# Design review: a minibinder for heme-binding protein 1

The site on heme-binding protein 1 from Osteoglossocephalai posed a problem of mixed chemistry. Aliphatic side chains, phenylalanines and prolines lay among charged groups, spread over helices, strands and loops. A binder had to fit this uneven surface while compensating for any polar groups it removed from water.

Target sequence, possibly one domain of the protein: MFNMLKNSLFGNTEDTEYKLLSSETKNGVRYEVRRYDAAKYASISSEGRSYDQVTGELVRKLLMYIGGSNEQGEAMGIAFPIIIAVYPRNDGVLSRRLAAAIRIPSTYQQSPPTPTDGAISIEERPGMTVYTLQFGGFAGETEFRAEASRLTRTLGETAPFQRKQYFCCSYDPPLKPYGRRNEVWFLQEEP

Starting minibinder, 88 residues: MTRFERLARRIMRNPPMSMIDKVVLEEGLIVLIERNARLRRRLGEGSPVPSADEVVEQAEAALDAVDEIMEERRRREEEGEGGEEEDQ

Co-folded model of the target and the binder:
């Protein structure tokens, strides 16, 4: 049953490749520092609605694009993670600005299919280094904010990461109750 | 209201799933049911391909399983409220 659902939704899947730069434990908290190469992403932005109000809609549109709702009719696999960029205020409350993105699968990177939905942009993103905190379970806005707070406290005030934005990353299909992988990514600032 | 419509409402009200999970599950079920219907028309009577009702039934069973797992986790957390961790 769920193999059929997984295949219908995701087709061929891949994980986005990275270089592991370090694996750290600080005050009992494990995190990684990873390097991701430059790549093209399909992206949709939203303003005026909260994380829980809008992220389902944005991801649905991205999955329709990946699944063949493009000018070329290409049904691509999904490249994990599904990424939600969020913009915290100083108190950690998320503003109503956010963007959903999925990396263009490796075989389509040179010539991504053209979106038919005008809300979808194809963006080239530069290479990036991220501090990554992984956690399990089902996760929405509340869970991601809690883990972002935990990573912030762990890294400390002097660590060189972007504080105006972070990423909420999801790796699993719906209805997977065990071994779920969620991540918070903080973009490392260049000196 | 159809059985699928009741399932969709149940999905959207599921407390453990994020809105991403809920929407992706609903869309995947729609795609699967439509694909299965096309296959069943081509293959004819006696097809092993699940019907829409069978797909909905399996999805209901999977949600029941997720609900049971999440209820068991809540029970463990309440029992461990005295500060002891179960991971040792």
């Amino acid at each position: 049953m769920f193999n059929m659902l997984k295949n219908s939704l995701f087709g061929n899947t891949e994980d986005t490749e990275y270089k592991l730069l370090s694996s750290e434990t600080k005050n009992g908290v494990r995190y990684e520092v990873r390097r991701y190469d430059a790549a093209k992403y399909a992206s949709i932005s939203s303003e005026g609605r909260s994380y829980d109000q809008v992220t389902g809609e944005l991801v649905r549109k991205l999955l329709m694009y990946i699944g063949g709702s493009n000018e070329q009719g290409e049904a691509m696999g999904i490249a994990f993670p599904i990424i939600i960029a969020v913009y915290p205020r100083n108190d950690g409350v998320l503003s109503r600005r956010l963007a959903a993105a999925i990396r263009i699968p490796s075989t389509y990177q040179q010539s991504p299919p053209t979106p038919t939905d005008g809300a979808i942009s194809i963006e080239e993103r530069p290479g990036m280094t991220v501090y990554t905190l992984q956690f399990g379970g089902f996760a929405g806005e509340t869970e991601f904010r809690a883990e972002a707070s935990r990573l912030t406290r762990t890294l400390g005030e002097t660590a060189p990461f972007q504080r105006k934005q972070y990423f909420c990353c999801s790796y699993d299909p719906p209805l997977k109750p065990y071994g779920r992988r969620n991540e918070v990514w903080f973009l490392q600032e260049e000196p | 209201m159809t059985r699928f419509e009741r399932l969709a409402r149940r999905i959207m009200r599921n407390p453990p799933m994020s809105m991403i999970d809920k929407v992706v599950l609903e869309e995947g079920l729609i795609v699967l049911i439509e694909r299965n219907a096309r296959l069943r028309r081509r293959l004819g009577e006696g097809s092993p391909v699940p019907s829409a009702d069978e797909v909905v039934e399996q999805a209901e069973a999977a949600l029941d399983a997720v609900d049971e797992i999440m209820e068991e986790r809540r029970r463990r957390e309440e029992e461990g409220e005295g500060g002891e961790e179960e991971d040792q």

All structures and binding outcomes here came from a structure prediction model, and none was measured. Each round mutated the reference, meaning the best binder so far, and was judged against it.

## Helix 2 and the loop before it

In round 1, P16I+V23N was predicted to disfavor binding. Binder P16, in the loop, had rested against target F138, and V23, in helix 2, against target G56 and R60. The variant could not be placed reliably, so its contacts offered no explanation, and the starting design remained the reference.

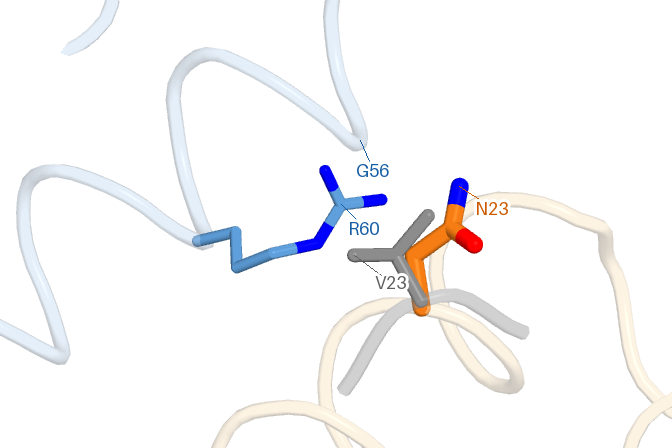
V23N beside target G56 and R60, with the old side chain in gray, the new one in orange and target residues in blue. Dashes in these pictures mark polar contacts in a single prediction; the text goes by what most predictions agree on, which may be fewer bonds.

## Helix 3 and the target's proline-rich loop

In round 2, predicted binding of the V66F variant was greatly improved. Valine at this helix 3 position had reached only target L175, whereas phenylalanine spanned target F138, L175 and P177. Binder M17 switched from target F138 to L175, and binder M70 gained target P177. The broad ring probably covered a nonpolar patch too wide for valine. V66F was carried forward.

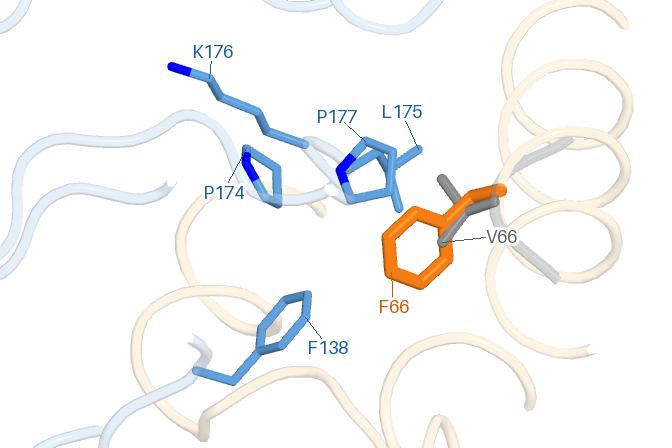
V66F among target F138, L175 and P177, with the old binder laid onto the new pose.

Round 3 changed the binder by D64E+F66A, and a large impairment of modelled binding followed. Binder position 64 had no stable target contact with either acid. Alanine at 66 kept target L175 but gave up F138 and P177. Losing the ring was the likelier cause, although the two mutations were not separated.

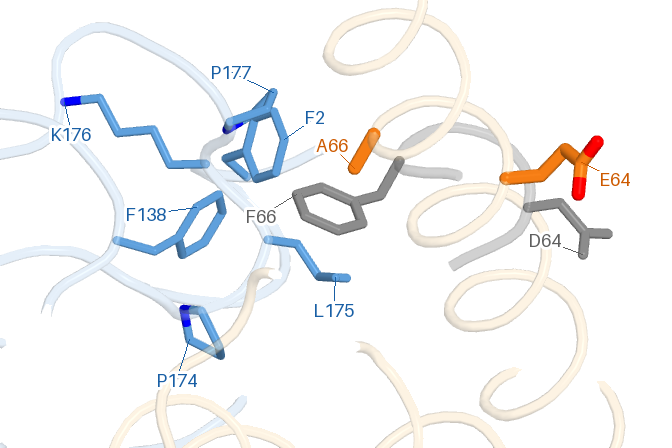
D64E+F66A, shown with target F2, F138, L175 and P177.

The expected effect of F66I on affinity, in round 4, was strongly detrimental. Isoleucine held target L175 and P177 but missed F138, and binder M70 lost target P177. Hydrophobic character alone was apparently insufficient without the reach and flat face of the ring. The reference kept F66.

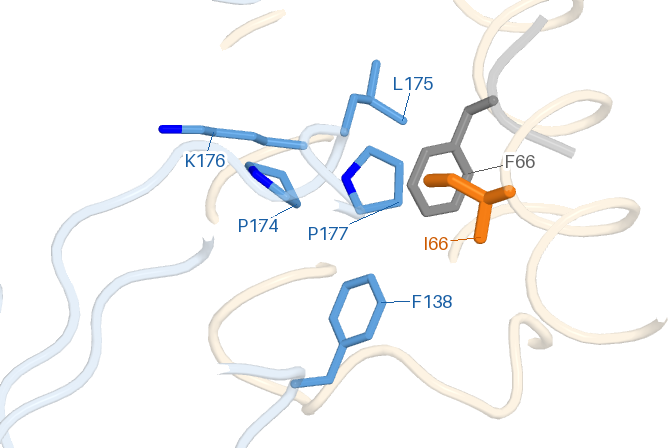
F66I near target F138, L175 and P177.

## The target-facing side of helix 2

Applied to the reference in round 5, V23Y+R35T strongly disfavored predicted binding. Binder V23 had lain against target G56, V59 and R60, and tyrosine lost V59. Binder R35 had grazed target S8, G11 and A75, while threonine made no lasting contact. Tyrosine may have been too bulky to sit close to the target helix, but R35T could have shared the blame. Neither was kept.

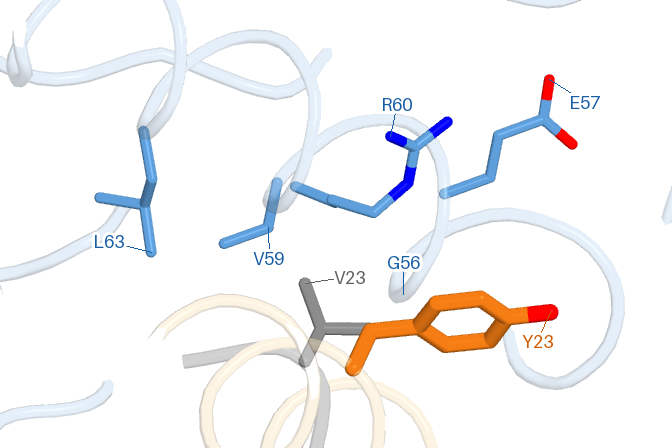
V23Y alongside target G56, V59 and R60.

In round 6, computed binding of the V24W+A62F variant was severely impaired. Binder V24 had nestled against target L63 and P174, and A62, in helix 3, had brushed target L5 and L175. No dependable bound arrangement emerged, and the pair was dropped. Both mutations added considerable bulk, making crowding a plausible but unconfirmed cause.

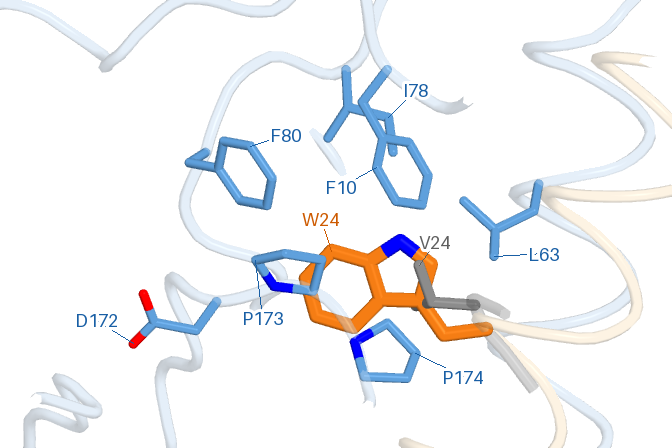
V24W surrounded by target F10, L63, I78 and P174.

Round 7 introduced D21E+V23N, and what followed was a large predicted loss of binding. Like the aspartate before it, binder E21 met target P174 and formed a salt bridge with target R180. Asparagine at 23 retained target G56 and R60 but lost V59. This pointed tentatively to the polar amide as a poor substitute for valine on a nonpolar surface. The reference stood.

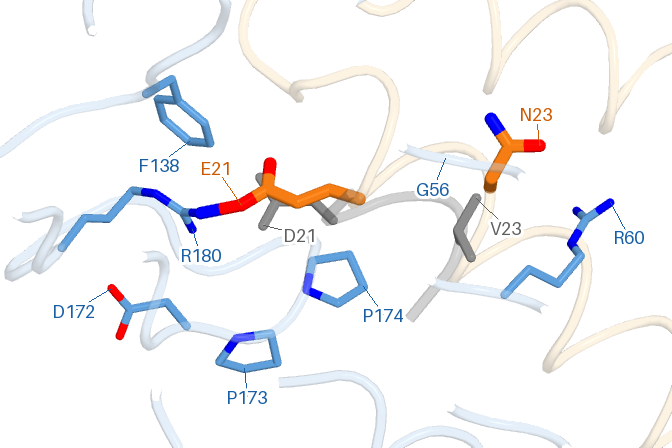
D21E+V23N with target G56, R60, P174 and R180.

## The rim near target Y178 and F138

For R73E+D87E, in round 8, essentially no effect on affinity was expected. Binder R73, in helix 3, had hydrogen-bonded to the backbone of target P177 and leaned on Y178. Glutamate stayed against target Y178 and hydrogen-bonded to it instead. In the binder's tail, position 87 lost its contact with target Y178. One hydrogen bond may have substituted for the other, and the pair was not adopted.

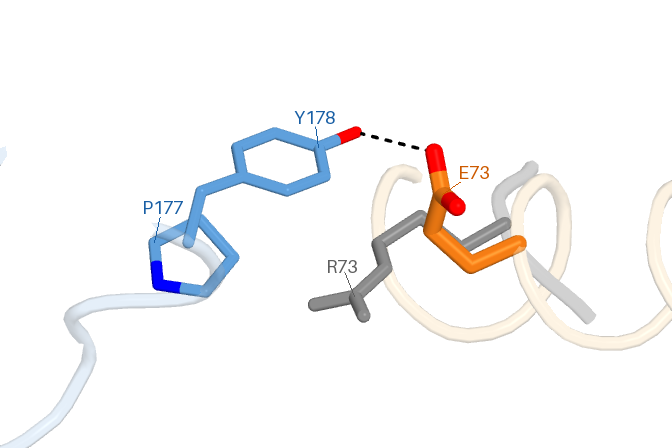
R73E next to target P177 and Y178.

Applied to the reference in round 9, P16F+E34R was predicted to favor binding. Binder P16 had sat against target F138, which the new phenylalanine only skimmed. Position 34, in helix 2, made no persistent target contact before or after. Binder L32 gained target L9, but the contacts did not clearly explain the improvement or assign it to either mutation. Both joined V66F in the reference.

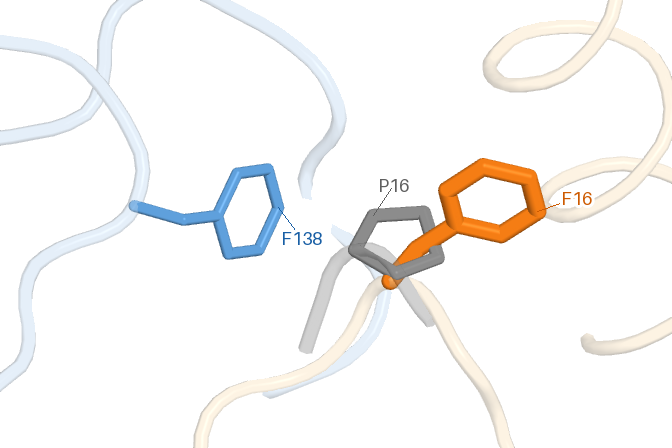
P16F beside target F138.

## Helix 2 opposite target R60

In round 10, modelled binding of the E27L+L29P variant was greatly impaired. Binder E27 had contacted target F10, L63 and M64 and formed a salt bridge with R60, while binder L29 had met target L9. The variant had no trustworthy placement and was set aside. Proline lacks the backbone amide hydrogen that a helix relies on and may have distorted helix 2, though losing the charge at 27 could also have mattered.

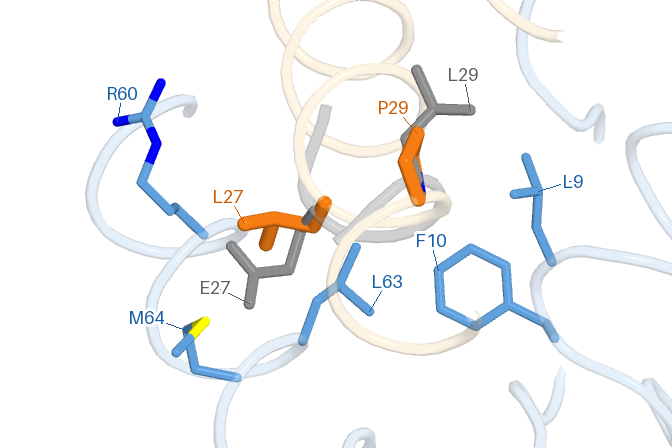
E27L+L29P with target L9, F10, R60, L63 and M64.

Round 11 changed the binder by V23E alone, and predicted binding fell sharply. Glutamate kept target G56 and R60, even adding a salt bridge to R60, yet lost V59, as tyrosine and asparagine had. Binder E27, L29 and V31 also lost target L63, L9 and G67, respectively. The ion pair apparently could not repay poorer packing along helix 2, so V23 stayed.

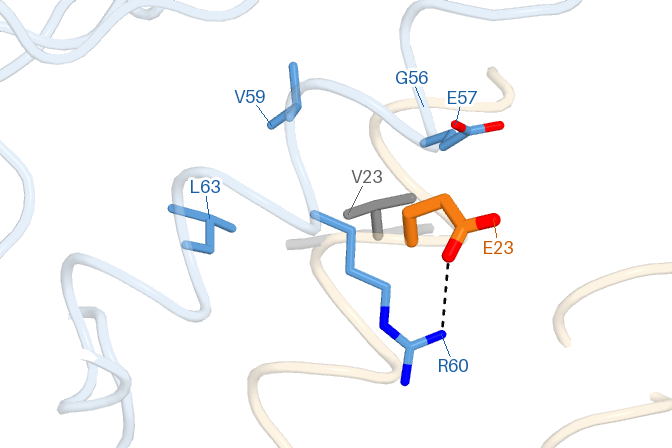
V23E opposite target G56, V59 and R60.

## Contacts across helices 2 and 3 and the tail

The computed effect of M19A+Q58F on affinity, in round 12, was detrimental. Binder position 19, in helix 2, made only glancing contact with target G56 as either residue. In helix 3, Q58 had lacked a regular partner, and phenylalanine reached target L5. That added contact did not account for the decline, and neither mutation was retained.

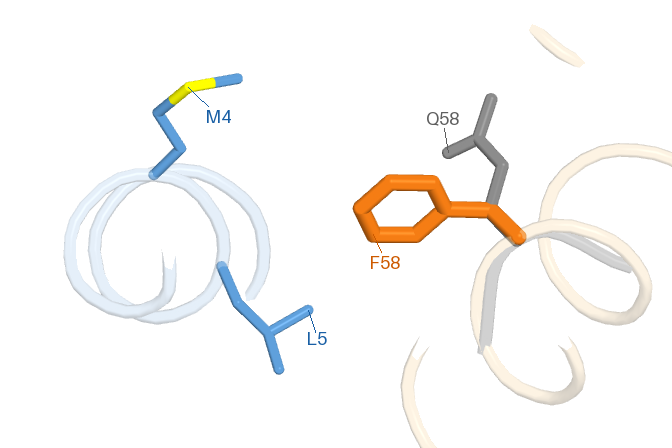
Q58F near target M4 and L5.

Applied to the reference in round 13, F66D strongly disfavored modelled binding. Firm packing against target F138, L175 and P177 gave way to faint contact with target F2, L175 and P177. Binder I69 and R73 also lost target P177, and binder M70 lost target F138. A short, charged side chain was probably costly to dehydrate here and left the patch poorly covered. The variant was discarded.

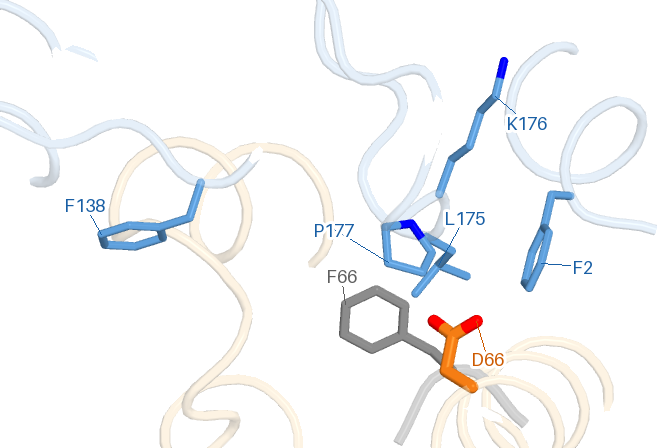
F66D among target F2, F138, L175 and P177.

In round 14, predicted binding of the D87G variant was about unchanged. Binder D87 had only brushed target G136, G137 and G179, and glycine had no consistent contact. Binder A65 and I69 gained target F2 without evident benefit. This tail position seemed to contribute little, and the reference kept D87.

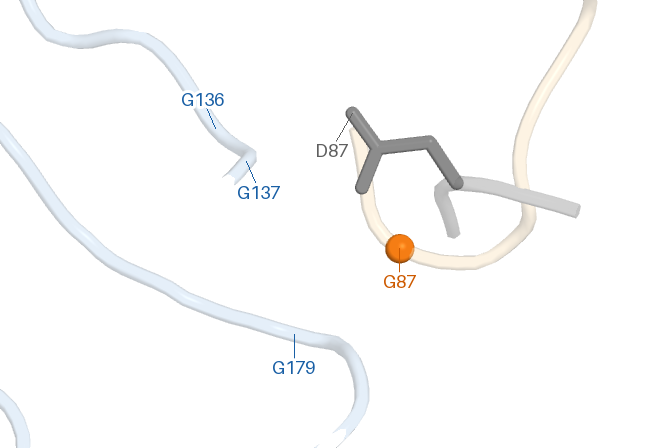
D87G with target G136, G137 and G179.

Round 15 changed the binder by E27M+R73L, and an enhancement of predicted binding followed. Methionine at 27 gave up target F10 and the salt bridge, instead lying against target R60, L63 and M64. Leucine at 73 traded the backbone hydrogen bond to target P177 for packing against that proline. Binder M19, I20 and D21 gained target D52, I82 and F138, respectively, while some other helix 2 contacts lapsed. Both new side chains plausibly suited their nonpolar surroundings, but neither was tested alone. Both were kept.

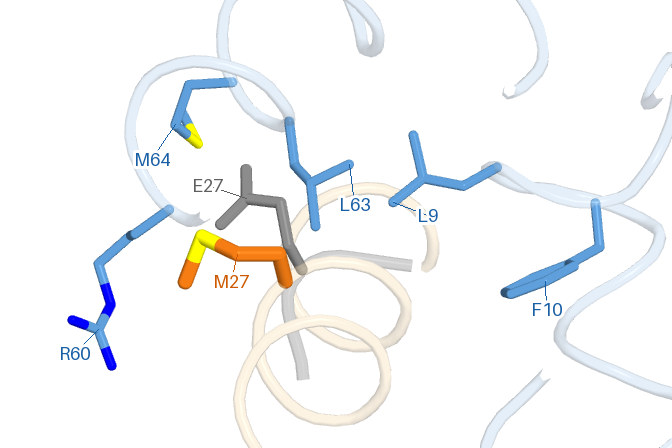
E27M alongside target F10, R60, L63 and M64.

## The interface as a whole

The best design overall carried P16F+E27M+E34R+V66F+R73L. It was predicted to bind far better than the start, with a confidently modelled interface.

Final sequence: MTRFERLARRIMRNPFMSMIDKVVLEMGLIVLIRRNARLRRRLGEGSPVPSADEVVEQAEAALDAFDEIMEELRRREEEGEGGEEEDQ

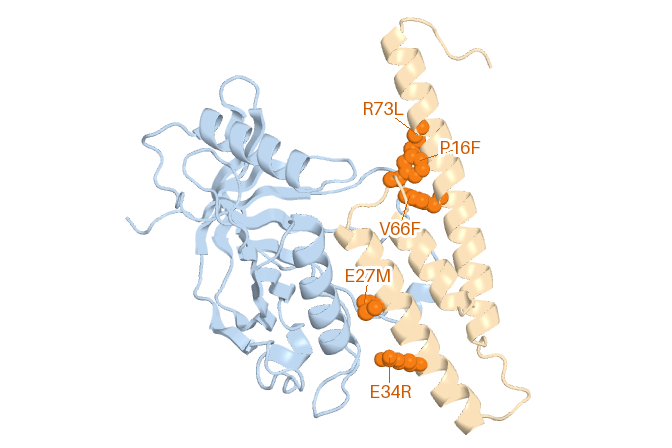
The whole final complex, with the target in pale blue, the binder in pale orange and side chains that differ from the start as orange spheres.

The predictions most clearly favored phenylalanine at binder position 66, spanning target F138, L175 and P177, and a compact nonpolar side chain at 23, fitted against target G56, V59 and R60. Methionine at 27 with leucine at 73 was favored only as a pair, as was phenylalanine at 16 with arginine at 34.

In the best model, binder I20, V24 and L25 supplied further hydrophobic packing, flanked by salt bridges from binder D21 to target R180 and from binder E26 to target R60. Their individual contributions were not isolated. Binder position 87 appeared tolerant of change.

The predictions argued against smaller or charged residues at binder position 66 and against glutamate at 23. On the less certain evidence of paired mutations, they also favored avoiding asparagine or tyrosine at 23, large aromatics at 24 and 62 together, and proline within helix 2.